Side-chain swaps in a nanobody against a redoxin domain-containing protein

The target is a redoxin domain-containing protein from Actinomycetes.

Target sequence: IRGLHCPVCRKQLSELDKRLTDLREAGVGRVVAVSMESAERSAQLVEQWHLDNLPVAHGLSEEAARDWGLHLSHAIKDGEPDVFNEPGMFVLDQDGTLFWSSVASMPFGRPAVDDLIAGLRFVQKHDYPARGAA

Starting nanobody, numbered sequentially rather than by an antibody scheme: QVQLVESGGGLVQPGGSLRLSCAASGFTFSDFAMSWVRQAPGEGFEWVSSINLGGSTKDGDSAKGRFTTSRDDAKNTLYLQMSNLQPEDTGVYYCATTVFLGRYRLALSWGQGTQVTVSS

The predicted pose of the binder on its target:
Amino acid sequence: IRGLHCPVCRKQLSELDKRLTDLREAGVGRVVAVSMESAERSAQLVEQWHLDNLPVAHGLSEEAARDWGLHLSHAIKDGEPDVFNEPGMFVLDQDGTLFWSSVASMPFGRPAVDDLIAGLRFVQKHDYPARGAA
Amino acid sequence: QVQLVESGGGLVQPGGSLRLSCAASGFTFSDFAMSWVRQAPGEGFEWVSSINLGGSTKDGDSAKGRFTTSRDDAKNTLYLQMSNLQPEDTGVYYCATTVFLGRYRLALSWGQGTQVTVSS
């Protein structure tokens, strides 16, 4: 996620926090949100957004963000960090192999939580393989 | 509410030993990797060691050969056994809940820290 300055991130994470049981039932063992935020700003984010159940990691480096294929942005207004990552979603299997990814250059156009859960249920029901591996 | 409470710090002579403990509560301890991180006076944070769910460890360069990290999932406790301590090991030692992102380590939560002072 982009960070504390992002209301679209707030909406997405607030929904994910309420849907962790649905994700577990769809076969997801662990869900973690990740940002480049400091420990202090990440703690503020968790408190202000009432993320009582969703783990939130902080301190994603610029190197790590680029290595995972995330886009980075510079601040364009006050209240934004000097540099931060744009959104990405990564679903990994148990050995750490990438199964499903979605990367955006904008705060918009993220997988809807309902679509993610429906897709994961389909994958589980049909033993559907990872795609995009060609 | 996630809580991490470090203990076992203190003043020790050069060459001495200490065992640090981190008591965890408010989450399923066995589901997360854990790390020890330290901060010397006036310095940045340094990752000392990490231990994953299966108990395998990954040590930082400064800790190799002198420090042993272990976990007891039944007691929700992380340990750091430090030996042959030197003045440069002086600092605040933090327990952190950790996520691995490939080769990268990220923190979820931090404890308040315990002071370790190595002085003659």
């Amino acid at each position: 996620i982009r960070g504390l300055h992002c209301p679209v991130c707030r909406k997405q994470l607030s929904e994910l926090d309420k849907r962790l049981t649905d994700l577990r039932e769809a076969g997801v063992g662990r869900v973690v949100a990740v940002s480049m935020e400091s420990a202090e700003r990440s703690a503020q984010l968790v408190e202000q957004w009432h993320l009582d159940n969703l783990p939130v990691a902080h301190g994603l480096s610029e190197e790590a963000a680029r290595d995972w294929g995330l886009h980075l942005s510079h601040a364009i207004k006050d209240g934004e960090p000097d540099v931060f990552n744009e959104p990405g979603m990564f679903v990994l299997d148990q050995d750490g192999t990438l199964f499903w990814s979605s990367v955006a250059s904008m705060p918009f156009g993220r997988p809807a939580v309902d679509d993610l859960i429906a897709g994961l249920r389909f994958v589980q029901k049909h033993d559907y393989p990872a795609r995009g591996a060609a | 509410q996630v809580q991490l409470v470090e203990s076992g710090g203190g003043l020790v002579q050069p060459g001495g030993s200490l065992r640090l403990s981190c008591a965890a509560s408010g989450f399923t301890f066995s589901d997360f990797a854990m790390s020890w991180v330290r901060q010397a006076p006036g310095e940045g944070f340094e990752w000392v060691s990490s231990i994953n769910l299966g108990g395998s460890t990954k040590d930082g360069d400064s800790a190799k050969g002198r420090f042993t990290t272990s976990r007891d999932d039944a007691k929700n406790t992380l340990y750091l056994q430090m030996s042959n301590l030197q003045p440069e090991d002086t600092g605040v030692y933090y327990c952190a809940t950790t996520v691995f992102l490939g080769r990268y380590r990220l923190a979820l939560s931090w404890g308040q820290g315990t002071q370790v002072t190595v002085s003659s």

All structures and outcomes here come from computational predictions assessed at the binding interface, not from measurements.

Trial 1. F32W + L106F + L108N is predicted to be severely damaging relative to the starting design, the initial reference. There, the binder's Phe32 in CDR1 rests on target Pro55. In CDR3, Leu106 sits against target Val34, Ala57 and Leu60, and Leu108 lies along target Pro55, Val56 and Ala57. The variant cannot be placed reliably on the target. Crowding at 106 or a polar amide on the nonpolar patch at 108 could be responsible, but the three effects cannot be separated.

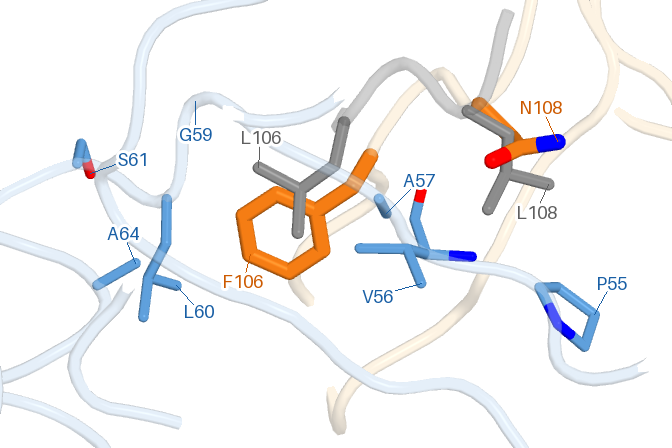
L106F and L108N near target Pro55, Val56, Ala57 and Leu60, with old side chains in gray, new ones in orange and target residues in blue. These views use one predicted model apiece and draw its polar contacts as dashes; the text follows the consensus of the predictions, so the two can differ.

Trial 2. A107Y, in CDR3, is predicted to be helpful and becomes the reference. The binder's Ala107 hydrogen-bonds through its backbone to His58 on a target strand, including a bond between the two main chains. Tyr107 keeps this arrangement, so the contacts do not explain the gain. One possibility is that tyrosine, which favors extended backbones, helps the loop pair with the strand.

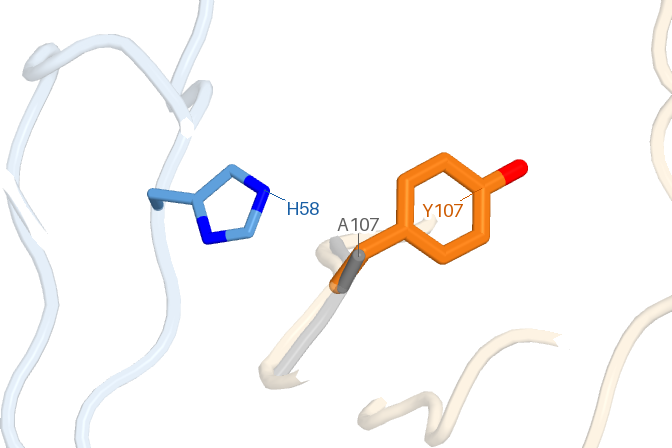
A107Y beside target His58.

Trial 3. With Y104H + L106A + L108F, predicted affinity is much higher, and all three swaps carry forward. The binder's His104, like the tyrosine before it, lies against the target's helical residues Glu63, Ala64 and Asp67 and hydrogen-bonds to Asp67. Ala106 only grazes the surface that leucine covered, while Phe108 keeps target Pro55, Val56 and Ala57 and reaches Val32 too.

Elsewhere, binder Leu101 gains a backbone hydrogen bond to target Trp68, while binder Phe32 and Val99 leave target Pro55 and Val32, respectively. A smaller residue at 106 and a broader one at 108 may let the loop settle more favorably, though no single swap can take the credit.

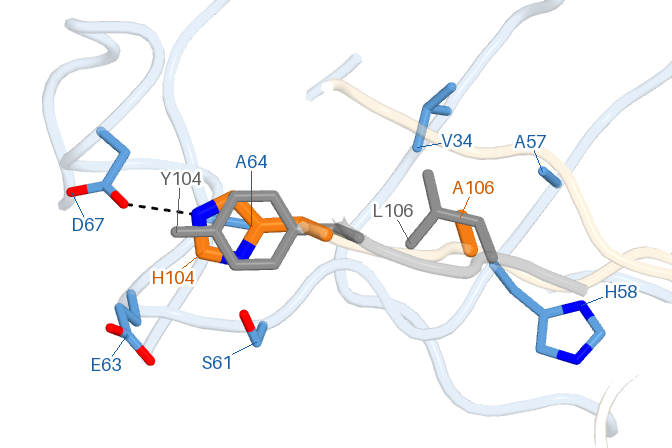
Y104H and L106A with target Val34, Ala57, Glu63, Ala64 and Asp67.

Trial 4. Y107E is predicted to be very harmful. In this reference, the binder's Tyr107 leans on target His58 as well as making its backbone hydrogen bonds. Glutamate yields no dependable model of the complex. It has the same backbone groups available, so the side chain appears to matter, perhaps through the lost ring or the added charge. Tyr107 stays.

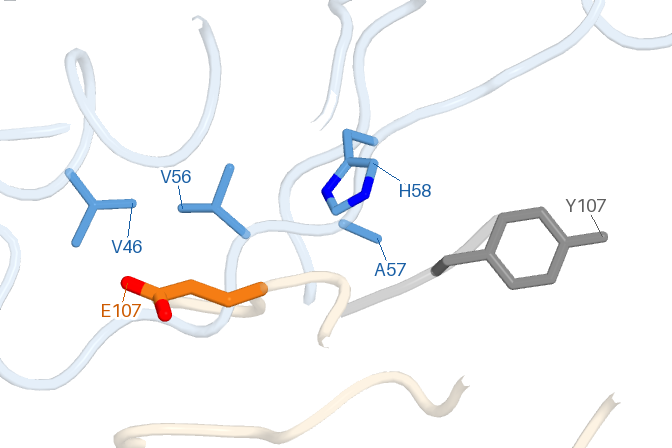
Y107E overlaid on the reference pose, near target Val56, Ala57 and His58.

Trial 5. For V99I + G102R + F108W, predicted affinity is lower. The binder's Val99 and Gly102 make only glancing contact, whereas Ile99 meets target Val32 and Arg102 lies against target Trp68. Binder Phe32 also picks up target Arg30. However, Trp108 holds only target Pro55 and Val56, giving up Val32 and Ala57. The larger ring may fit this patch less well, and the added contacts bring no net benefit. The reference is unchanged.

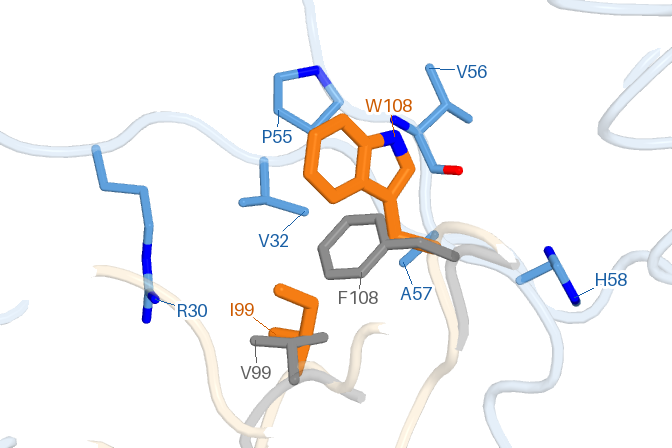
F108W and V99I with target Arg30, Val32, Pro55, Val56 and Ala57.

Trial 6. L101F + G102A + Y107R is predicted to be highly damaging and is set aside. In the reference, binder Leu101 spans target Val34 and Trp68, Gly102 skims the same tryptophan, and Tyr107 pairs with target His58. The variant's position is too uncertain for new contacts to be read. Extra bulk near the tryptophan and a flexible, charged replacement for tyrosine are both plausible causes.

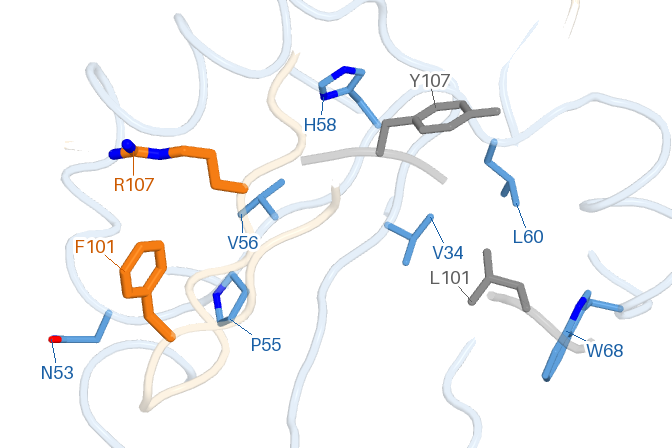
Y107R and L101F overlaid on the reference pose, with target Val34, His58, Leu60 and Trp68.

Trial 7. H104T lowers predicted affinity sharply. The binder's His104 contacts target Glu63, Ala64 and Asp67, with a hydrogen bond to Asp67. Of these, Thr104 keeps only Ala64, and it touches and hydrogen-bonds to target Trp68 instead. Meanwhile, binder Leu101 loses its backbone bond to that tryptophan. Both tyrosine and histidine reach the two acidic residues, which suggests that a polar ring spans this helix in a way that short, branched threonine cannot. His104 is retained.

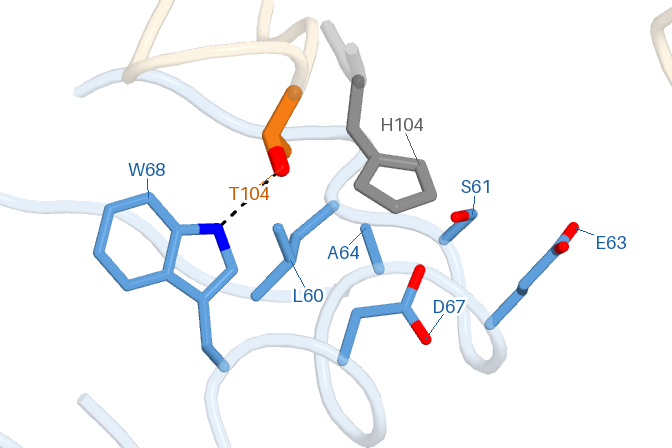
H104T with target Glu63, Ala64, Asp67 and Trp68.

Trial 8. G102D is predicted to be strongly harmful, so the reference stands. The binder's Gly102 has only a faint contact with target Trp68, and the aspartate variant finds no convincing placement. So small a contact does not explain the loss. Glycine may permit a loop shape that other residues resist, or a negative charge may be unwelcome near the target's acidic helix.

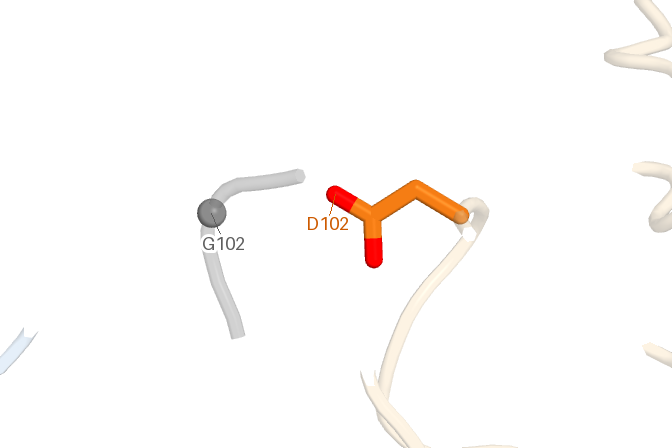
G102D overlaid on the reference pose, with no target residue close enough to be drawn.

Trial 9. Predicted affinity is far lower with G102E. The light contact between binder Gly102 and target Trp68 again gives way to an unreliable complex. Lengthening the acidic side chain by one carbon offers no rescue, a result compatible with either charge repulsion or a need for glycine's flexibility. Gly102 stays.

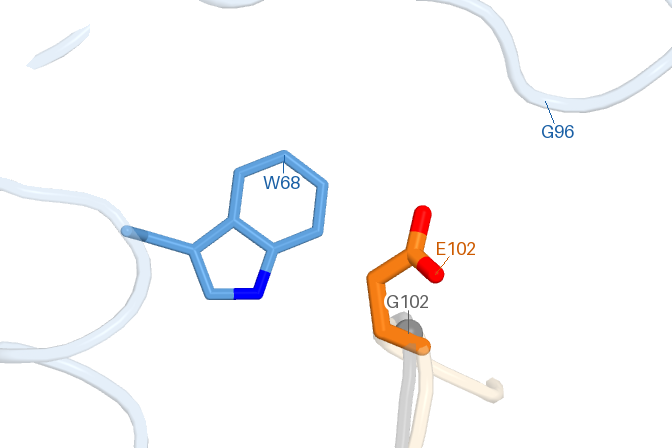
G102E with target Trp68 and Gly96.

Trial 10. F108G is predicted to be damaging. The binder's Phe108 covers target Val32, Pro55, Val56 and Ala57, whereas Gly108 merely brushes target Val56, Ala57 and His58. Binder Val99 regains target Val32 without making up the difference. This single swap supports the idea that the phenyl ring contributes by burying the nonpolar patch, and Phe108 is kept.

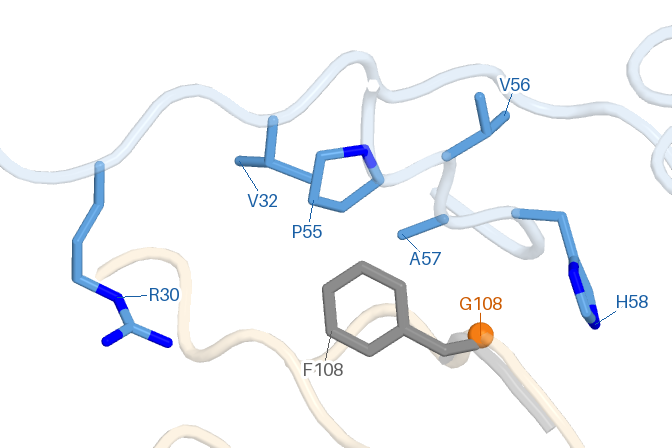
F108G with target Val32, Pro55, Val56, Ala57 and His58.

Trial 11. L101G + H104I + Y107A is predicted to be severely harmful and is dropped. The swaps remove the leucine that meets target Val34 and Trp68, the imidazole at target Asp67, and the aromatic ring beside target His58. No trustworthy arrangement emerges for the variant. With three contact points altered together, the loss cannot be assigned to any one.

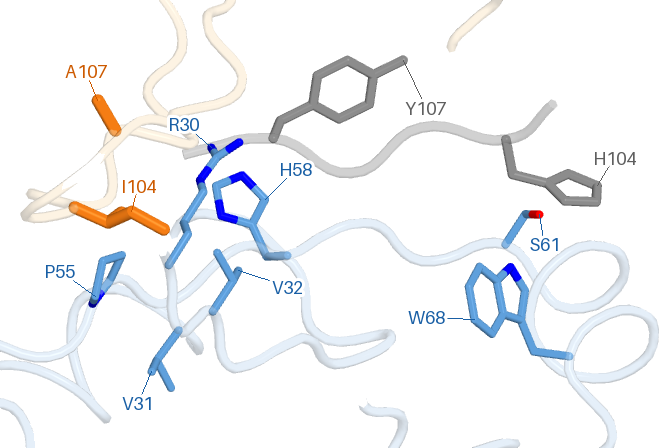
H104I and Y107A overlaid on the reference pose, with target residues including His58, Ser61 and Trp68.

Trial 12. F32E is predicted to be advantageous and joins the reference. The binder's Phe32 has no consistent target contact at this stage, and Glu32 comes just within reach of target Arg30. A carboxylate near arginine could offer some electrostatic attraction, and it suits solvent better than an idle phenyl ring. No salt bridge appears in the model, however, so the explanation is tentative.

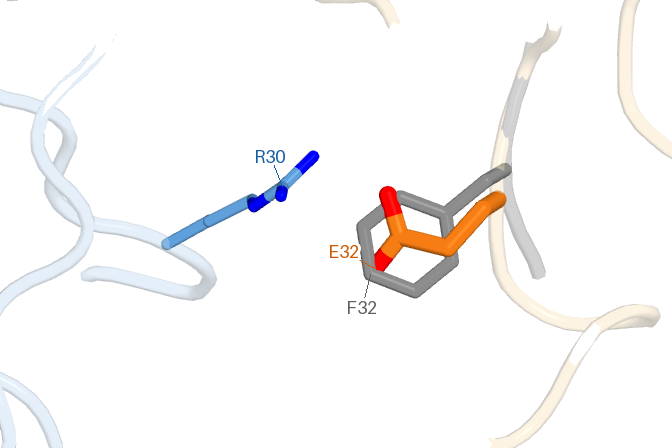
F32E beside target Arg30.

Trial 13. Y107H gives much lower predicted affinity. The binder's His107 makes the same backbone hydrogen bonds to target His58 as Tyr107, leaving the drop unexplained by contacts. A smaller, more polar ring is apparently no substitute for tyrosine, even with the main-chain pairing intact. The reference keeps Tyr107.

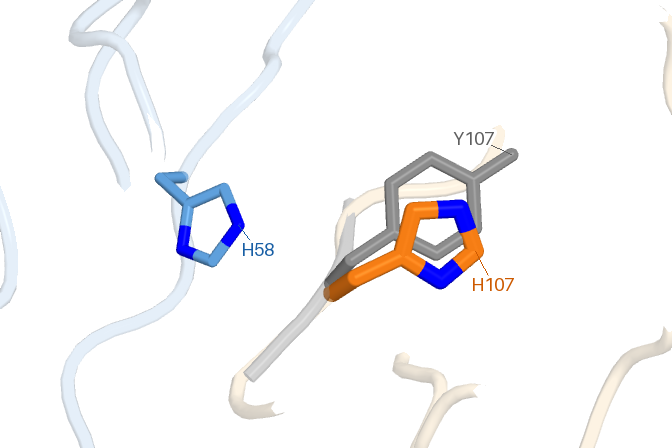
Y107H beside target His58.

Trial 14. V99L + R103K + F108W is predicted to be very damaging. Binder Leu99, like valine, hardly engages the target. Arg103 forms salt bridges with both target Glu63 and Asp67, but Lys103 keeps only the one to Glu63, perhaps because its amine spans less than arginine's broad guanidinium group. Trp108 retains target Pro55 and Ala57 while losing Val32 and Val56, and binder Leu101 comes away from target Val34. Tryptophan again covers less of the patch than phenylalanine, although neither trial tests it alone. None of these swaps is kept.

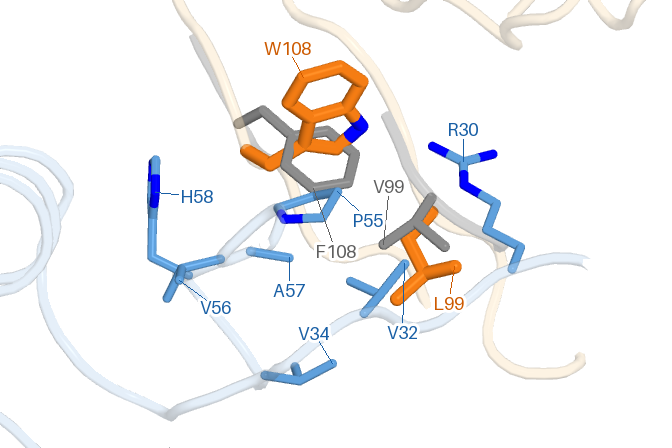
F108W and V99L with target Val32, Val34, Pro55, Val56 and Ala57.

Trial 15. With Y107A, predicted affinity is far lower, and the reference holds. Binder Tyr107 pairs through its backbone with target His58, but the alanine variant has no well-defined bound position. Alanine makes those same bonds in the starting design, so the swaps adopted since may have left the loop more dependent on tyrosine.

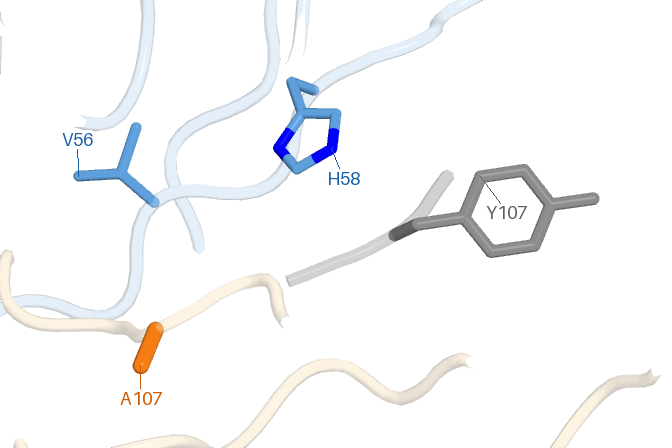
Y107A overlaid on the reference pose, with target Val56 and His58.

Trial 16. L101T + Y107N + F108Y is predicted to be highly harmful and is not adopted. In the reference, binder Leu101 and Phe108 cover nonpolar surfaces and Tyr107 bonds to target His58. The variant cannot be positioned with any certainty. Smaller polar residues at 101 and 107 and an added hydroxyl at 108 may suit these sites poorly, but their separate effects are unknown.

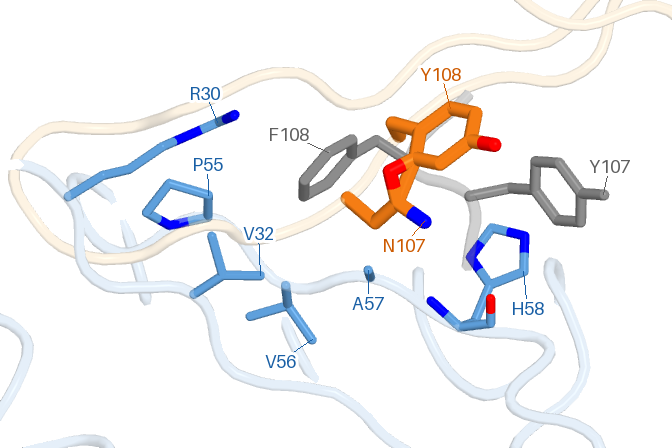
F108Y and Y107N overlaid on the reference pose, with target Val32, Pro55, Val56, Ala57 and His58.

The best design is the reference from trial 12, which carries F32E + Y104H + L106A + A107Y + L108F. Its interface is modelled with confidence, and its predicted affinity is much higher than that of the starting design.

Final sequence: QVQLVESGGGLVQPGGSLRLSCAASGFTFSDEAMSWVRQAPGEGFEWVSSINLGGSTKDGDSAKGRFTTSRDDAKNTLYLQMSNLQPEDTGVYYCATTVFLGRHRAYFSWGQGTQVTVSS

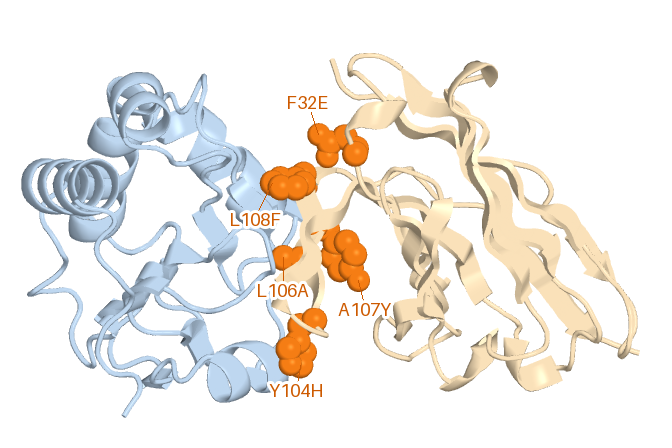
The whole final complex, with the target in pale blue, the binder in pale orange and side chains that differ from the start as orange spheres.

The predictions favor a binder whose CDR3 meets three kinds of target surface. On the nonpolar surfaces, they favor phenylalanine at 108 over target Val32, Pro55, Val56 and Ala57. Leucine at 101, never varied alone, lies against target Val34 and Trp68 and bonds to the latter through its backbone. On the acidic helix, the favored design has arginine at 103 bridging target Glu63 and Asp67, and a hydrogen-bonding ring such as histidine at 104. At the strand, target His58 hydrogen-bonds with the binder's framework Trp110 and the backbone of residue 107, where tyrosine outperforms every alternative tried.

Around these positions, the predictions favor glycine at binder position 102 and glutamate at 32, with alanine at 106 supported only in combination with His104 and Phe108. They argue against acidic residues at 102, threonine at 104, replacing Tyr107 and removing the ring at 108. Tryptophan at 108 and lysine at 103 also look unfavorable, though that evidence comes only from combined swaps.